# Mutating a minibinder against an EthD domain-containing protein

The target is an EthD domain-containing protein from Leotiomycetes.

Target sequence: MSFKVTVMYPNKLDTVFNMEHYLSNHMPLAEKIWGPLGLLNWELVEVVAGVDGKQSTFSVVNILTWNDGASYSAALKADDAARIFEDLPLVCNHEPIFVAGNVVARG

Starting binder sequence: NDGLTPDERLEKILLVMRAGIMLKQLVQEMEGDPSVSRADAERELKIRLKREGLTDAEIDEIWEKLEPYMAQIEANVAAARARRQ

Predicted starting complex, target first:
Amino acid sequence: MSFKVTVMYPNKLDTVFNMEHYLSNHMPLAEKIWGPLGLLNWELVEVVAGVDGKQSTFSVVNILTWNDGASYSAALKADDAARIFEDLPLVCNHEPIFVAGNVVARG
Amino acid sequence: NDGLTPDERLEKILLVMRAGIMLKQLVQEMEGDPSVSRADAERELKIRLKREGLTDAEIDEIWEKLEPYMAQIEANVAAARARRQ
Repeated sequence: MSFKVTVMYPNKLDTVFNMEHYLSNHMPLAEKIWGPLGLLNWELVEVVAGVDGKQSTFSVVNILTWNDGASYSAALKADDAARIFEDLPLVCNHEPIFVAGNVVARG
Repeated sequence: NDGLTPDERLEKILLVMRAGIMLKQLVQEMEGDPSVSRADAERELKIRLKREGLTDAEIDEIWEKLEPYMAQIEANVAAARARRQ
């Protein structure tokens, strides 16, 4: 089974998320560096609301699929990985939350 | 050799990321104030990092990684402001 990394950008009143930069620069950079190292695909979700219809805690969620956890761990150690993280200030003015884990079941 | 474990190296990379986000926030706060310069943003960033417990050497290293992005950060902030009105 694959390994998932979910990146969640805060939905604060002053949050500015640069979607143009994300799609045109950040994700192509991530694909270039991490694609050869096991990043299989990503799905970008623009959040519309929480389940209760109220404002969500997160505004943008990116779901990254990796070949496996070992590939992900090695990719974080690549010399060029720093460039991906150093680009994040150009994406959002708030720090995203990252969670990573194994897919243990599917419906 | 720096003696960093993989986790420690990643922690350092994420610290640079957090500092860069802080720098972007400072540029946003200073936008539209002609009395505030790039040097003011740099100085304020370094003060904030020092308050978080970083040494002068650590702060200098972080700034070396961020300084090349300063023009891009300024352009990014200006473009975002233009879209919002």

All structures and binding outcomes here are computational predictions, and none has been measured.

## L10R/I13L

Q: What happens when the binder's first helix takes L10R/I13L?

A: The mutant scores far below the starting design, which remains the incumbent. Originally, Leu10 rests on target Leu76, and Ile13 on target Ala82 and Phe85. The mutant cannot be placed reliably on the target. Arginine may suit this nonpolar patch poorly, but the two mutations cannot be judged separately.

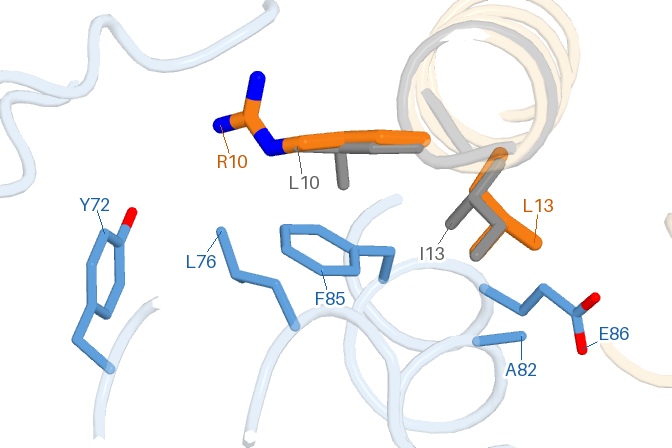
L10R/I13L laid onto the earlier pose near target Leu76, Ala82 and Phe85, with old side chains gray, new ones orange and target residues blue. Throughout, dashed lines are the polar contacts of just the one model drawn; a bond that most other predictions lack is treated as absent in the text.

## I13A

Q: How does I13A, a smaller side chain in the same helix, fare?

A: It scores above the starting design and becomes the incumbent. Ala13 touches target Ala82 and Phe85, just as isoleucine does. A methyl group evidently reaches this patch, and less bulk may let the helix sit more comfortably.

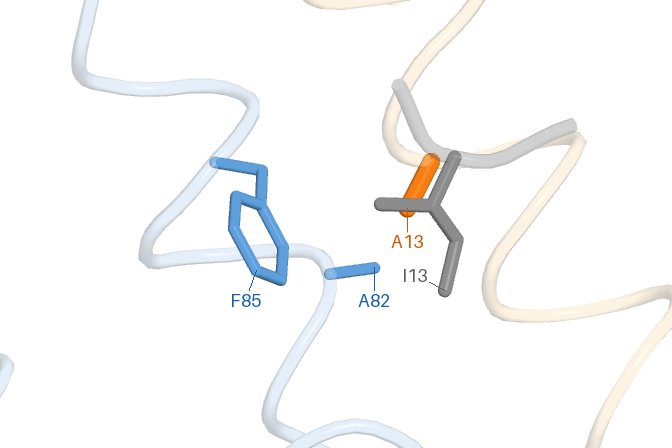
I13A beside target Ala82 and Phe85.

## Q25S

Q: What does shortening a polar residue in helix 1 with Q25S do?

A: This mutant scores below the incumbent and is dropped. Gln25 hydrogen-bonds to target His94 and the backbone of target Asn93, whereas serine only grazes Asn93, probably for lack of reach. Binder Ile73 also loses contact with target Leu90.

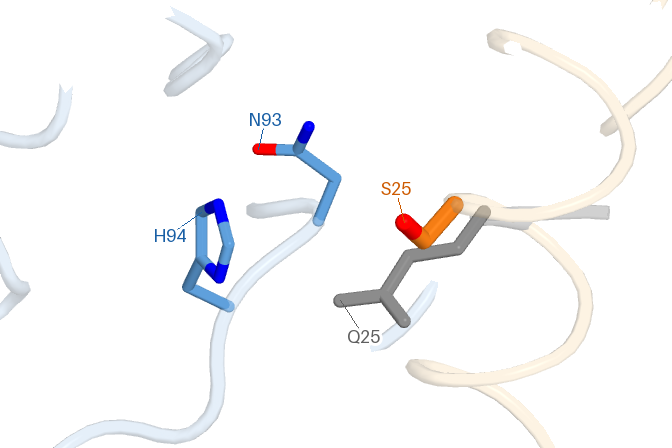
Q25S beside target Asn93 and His94.

## I73M/N76E

Q: How does the binder's third helix respond to I73M/N76E?

A: The pair scores above the incumbent, and both mutations are carried forward. Met73 lies against target Leu90, as isoleucine does. Asn76 only brushes target Asn18 and Leu90, while the longer Glu76 rests against Asn18 and hydrogen-bonds to it. The new bond, methionine's flexibility or both could be responsible.

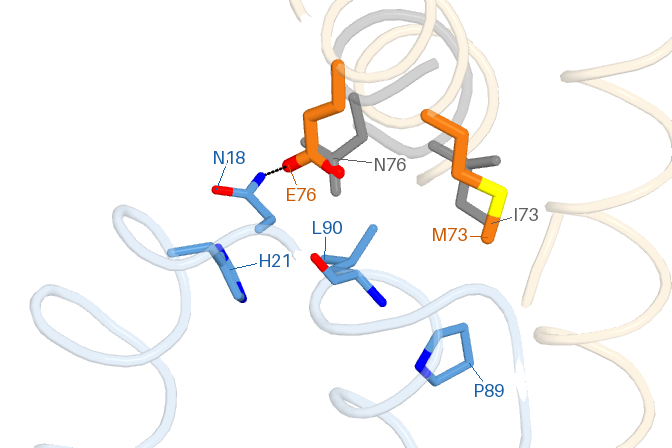
I73M/N76E with target Asn18, His21, Pro89 and Leu90.

## Q25E

Q: What follows when Q25E swaps an amide for an acid?

A: The mutant scores far below the incumbent. Glu25 hydrogen-bonds to target His94 but loses glutamine's bond to the Asn93 backbone, while binder Gln28 shifts its packing from target Asn93 to Asp14. Together with Q25S, this suggests that the position needs both length and a hydrogen-bond donor.

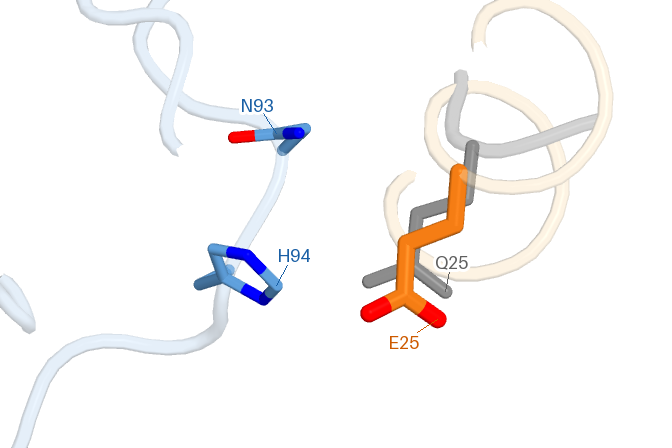
Q25E beside target Asn93 and His94.

## D2P/R51E

Q: What is the effect of D2P/R51E, in the binder's opening loop and second helix?

A: The mutant scores about level with the incumbent, so neither mutation is kept. These positions have no steady contact with the target before or after, which probably explains the tolerance.

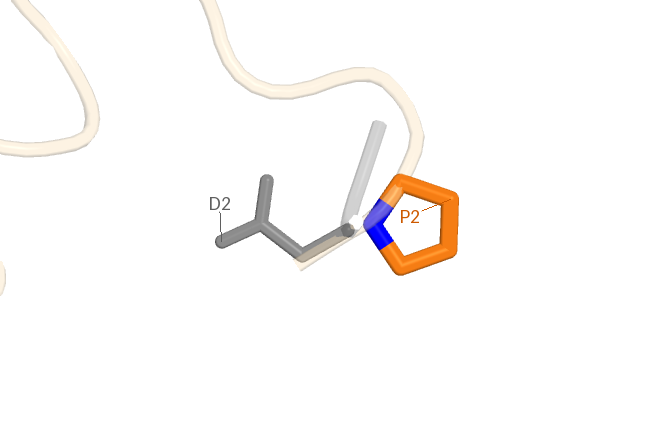
D2P, with no target residue close enough to be drawn.

## D7K/L10D/I21M

Q: How do the helix 1 mutations D7K/L10D/I21M fare together?

A: They score far below the incumbent. In the incumbent, Asp7 forms a salt bridge with target Lys77, Leu10 touches target Leu76, Lys77 and Phe85, and Ile21 sits against target Pro89, Asn93, His94 and Glu95. No dependable binding pose emerges for the mutant. Lys7 could repel Lys77, and Asp10 puts charge at a largely nonpolar site, but no single cause is isolated.

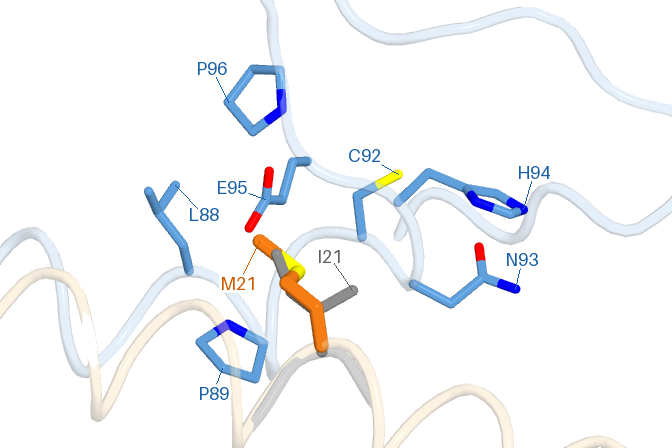
I21M beside target Pro89, Asn93, His94 and Glu95.

## R9Q

Q: What happens when R9Q removes a charge from helix 1?

A: The score is essentially unchanged, and the incumbent keeps arginine. Arg9 lies against target Asp79 and forms a salt bridge with it, while Gln9 only skims target Lys77 and Asp79. The bridge apparently adds little, perhaps because water competes for both charges.

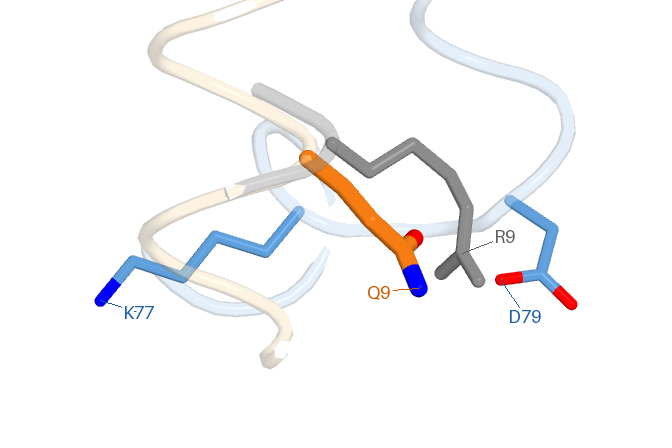
R9Q beside target Lys77 and Asp79.

## I21V/Q25G/Y69R

Q: Where does I21V/Q25G/Y69R, spanning helices 1 and 3, place?

A: It scores below the incumbent. Val21 keeps isoleucine's partners, but Gly25 loses the bond to the target's Asn93 backbone. Arg69 trades tyrosine's contact with target Leu90 for a salt bridge and a backbone hydrogen bond to target Glu86, and binder Met73 also leaves Leu90. The new polar contacts apparently fail to offset the losses, though each mutation's share is unknown.

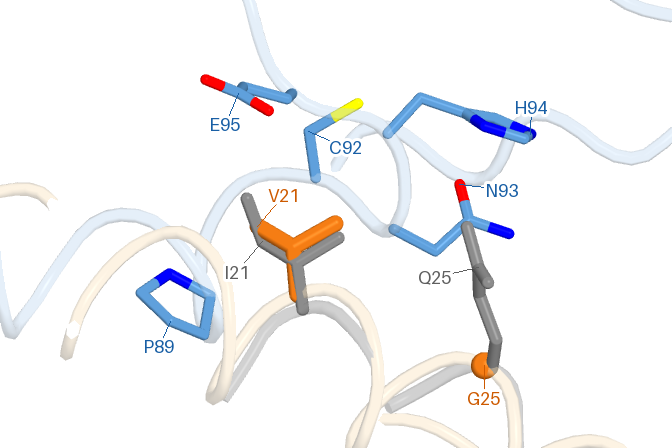
I21V/Q25G beside target Pro89, Asn93, His94 and Glu95.

## Y69F

Q: What does removing a hydroxyl from helix 3 with Y69F do?

A: The mutant scores above the incumbent and replaces it. Phe69 rests on target Leu90, as tyrosine does, while binder Lys65 gains contact with target Glu86 and Met73 with target Pro89. Without the hydroxyl, the helix may settle more closely against this stretch.

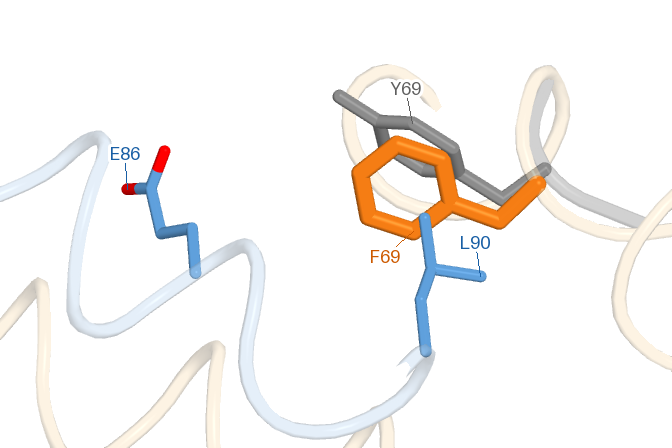
Y69F beside target Glu86 and Leu90.

## I21L

Q: How does I21L, which moves a side-chain branch, compare?

A: It scores below the incumbent. Leu21 still meets target Pro89, Asn93, His94 and Glu95, but binder Gln25 loses its bond to the Asn93 backbone and Met73 leaves Pro89. Binder Arg9 and Leu10 gain contacts around target Lys77. Leucine's shape may shift the binder slightly, favoring one end of the interface at the other's expense.

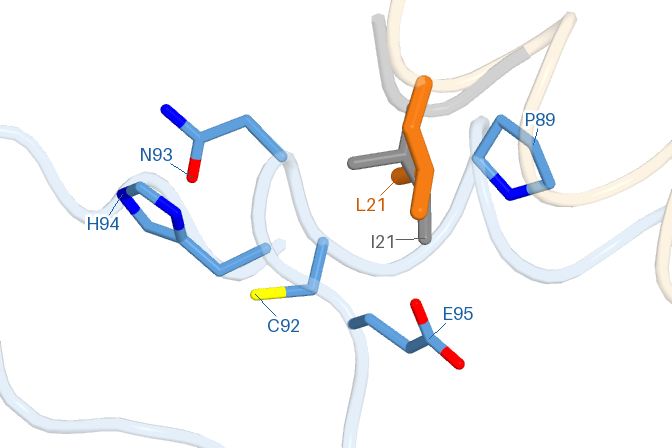
I21L beside target Pro89, Asn93, His94 and Glu95.

## M73K

Q: What happens when M73K puts a charge in helix 3?

A: This mutant scores far below the incumbent. Met73 covers target Pro89 and Leu90, whereas lysine makes no lasting target contact. Binder Lys65 also lets go of target Glu86, and Gln72 of target His21 and Leu90. A charged tip seems ill suited to this nonpolar surface, and may loosen the surrounding helix's hold.

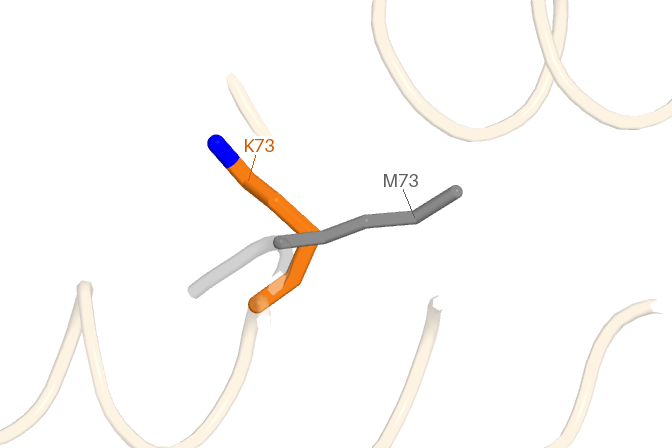
M73K, with the old binder laid onto the new pose and no target residue close enough to be drawn.

## A13I/E76N

Q: What comes of restoring starting residues with A13I/E76N?

A: The pair scores far below the incumbent. Ile13 touches target Ala82 and Phe85, as alanine does, but binder Leu10 loses Phe85. Asn76 gives up glutamate's contact with target Asn18, and binder Lys65 and Gln72 lose contacts with target Glu86 and His21. The result agrees with the earlier preference for alanine, although the shorter residue at 76 may contribute.

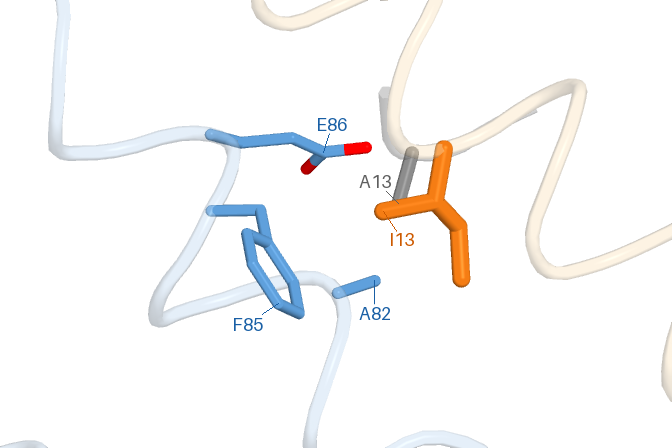
A13I beside target Ala82, Phe85 and Glu86.

## I21L/M73V

Q: How do the nonpolar exchanges I21L/M73V fare?

A: Together they score far below the incumbent. Leu21 loses target His94, and binder Gln25 and Gln28 lose their hydrogen bonds to target Asn93. Val73 lacks methionine's contacts with target Pro89 and Leu90. Since I21L alone costs less, valine probably adds to the damage by being too short.

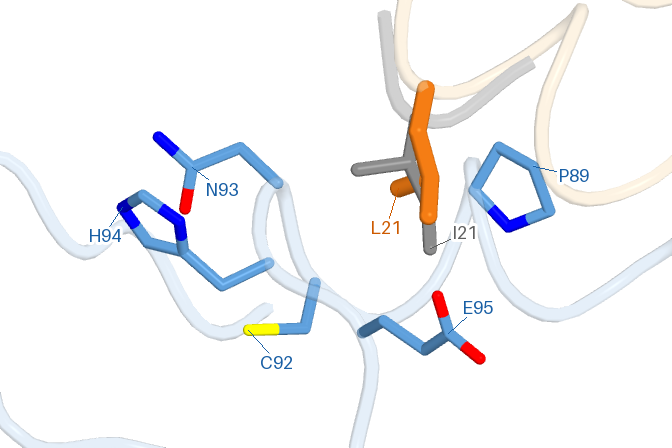
I21L beside target Pro89, Asn93, His94 and Glu95.

## V16R

Q: What does a long, charged side chain do in helix 1 with V16R?

A: The mutant scores far below the incumbent. Arg16 keeps valine's contact with target Glu86 and adds a salt bridge to it. However, binder Ile21 loses target Asn93, Met73 loses Pro89, and Gln72 loses its bond to His21. Making room for arginine may disturb more than the bridge repays.

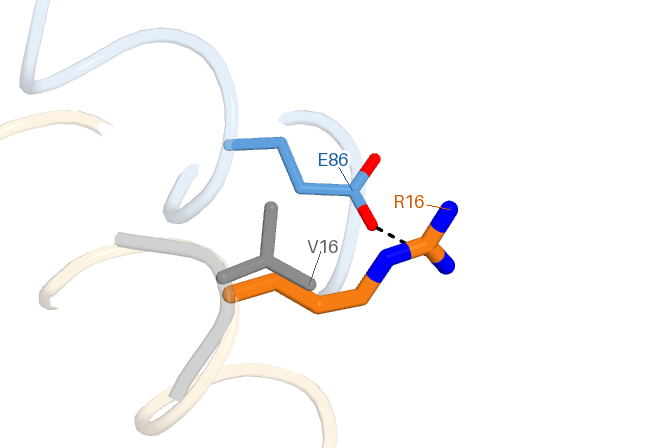
V16R beside target Glu86.

## P6W/M17L/R18K

Q: How does helix 1 respond to P6W/M17L/R18K?

A: The combination scores far below the incumbent. Trp6 touches target Leu76 in place of proline's partner Lys77, and binder Asp7 loses its bridge to Lys77. Leu17 keeps target Leu88 and gains Pro89, but gives up methionine's contacts with Phe85 and Glu95. Lys18 touches target Glu95 without arginine's salt bridge. Any of these losses could matter.

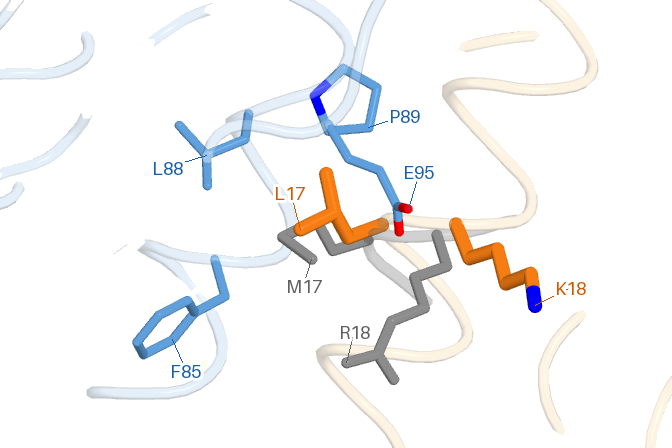
M17L/R18K with target Phe85, Leu88, Pro89 and Glu95.

## L4D/Q72T/E76Q

Q: What results from L4D/Q72T/E76Q, in the opening loop and helix 3?

A: This mutant scores above the incumbent, and all three mutations are adopted. Position 4 has no steady target contact either way. Thr72 stays on target Leu90 but loses glutamine's bond to His21. Gln76 leaves target Asn18 to rest on Leu90 and hydrogen-bond to its backbone, plausibly donating to the carbonyl as glutamate cannot. Binder Arg9 gains a bond to the target's Lys77 backbone, while Met73 loses Pro89. The credit cannot be assigned to one mutation.

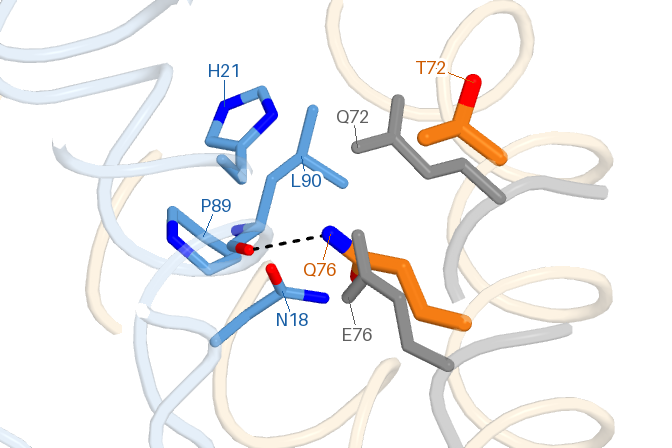
Q72T/E76Q with target Asn18, His21, Pro89 and Leu90.

## K24L/K65F/Q76I

Q: What happens when K24L/K65F/Q76I makes polar residues nonpolar?

A: The mutant scores far below the incumbent. Leu24 still touches target Asn93 but lacks lysine's bond to the Pro89 backbone. Phe65 only grazes target Glu86, with which Lys65 forms a salt bridge, and Ile76 loses hold of target Leu90. These side chains cannot replace the polar bonds, whose combined loss probably explains the drop.

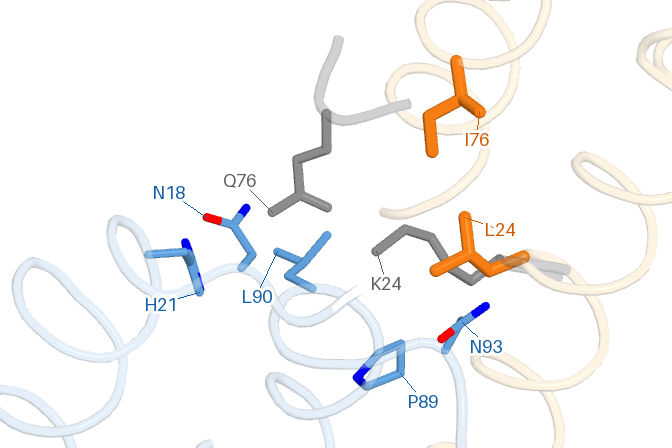
K24L/Q76I with target Asn18, Pro89, Leu90 and Asn93.

## F69K

Q: How does exchanging a ring for a charged chain with F69K compare?

A: It scores about the same as the incumbent, which keeps phenylalanine. Lys69 lies against target Glu86 and Leu90, as Phe69 does, and binder Gln76 gains contact with target Asn18. Lysine's hydrocarbon stem may stand in for the ring, with its charge tolerated near Glu86.

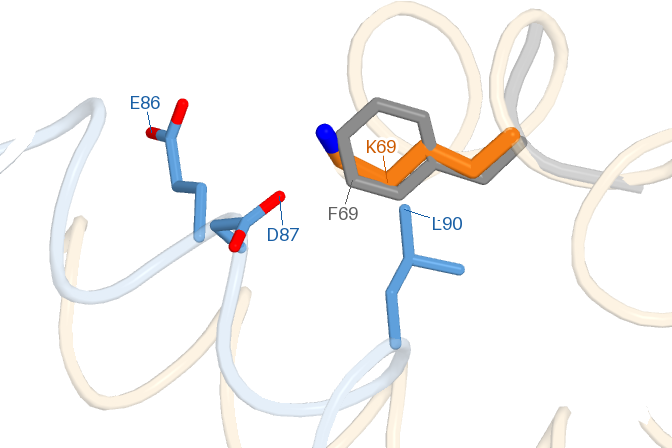
F69K beside target Glu86, Asp87 and Leu90.

## What this target wants from a binder

The best design overall carries L4D/I13A/Y69F/Q72T/I73M/N76Q. It scores far above the starting design, and its interface is predicted with confidence.

Final binder sequence: NDGDTPDERLEKALLVMRAGIMLKQLVQEMEGDPSVSRADAERELKIRLKREGLTDAEIDEIWEKLEPFMATMEAQVAAARARRQ

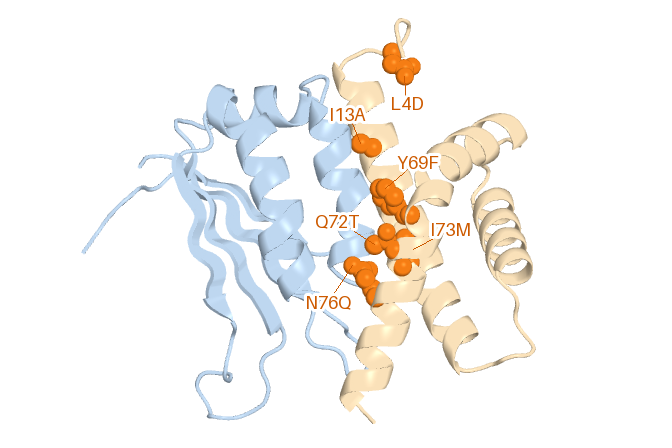
The final complex, with the target pale blue, the binder pale orange and side chains that differ from the start as orange spheres.

Along binder helix 1, the predictions favor nonpolar side chains over target Leu76, Ala82, Phe85 and Leu88: Leu10, a small Ala13, Leu14 and Met17. Only alanine's advantage is shown in isolation. Compact Val16 is preferred to arginine beside target Glu86, and Ile21 to leucine against target Pro89 and Asn93 to Glu95.

Binder helix 3 gathers around target Leu90. The predictions favor a long nonpolar residue such as Met73, and either phenylalanine or lysine at 69. Thr72 and Gln76 complete this group in the best design.

Hydrogen-bond donors facing the target backbone are also favored, most clearly binder Gln25 at Asn93, with Lys24 at Pro89 and Gln76 at Leu90 supported only by combined mutations. The final design retains salt bridges from binder Asp7, Arg18 and Lys65 to target Lys77, Glu95 and Glu86, while the one from Arg9 appears dispensable.

The predictions argue against lysine at binder position 73, added bulk at 13 or 16, a short or acidic residue at 25 and, less certainly, charge at 10. A new salt bridge is not in itself a reason to expect tighter binding, especially when it comes at the cost of neighboring contacts.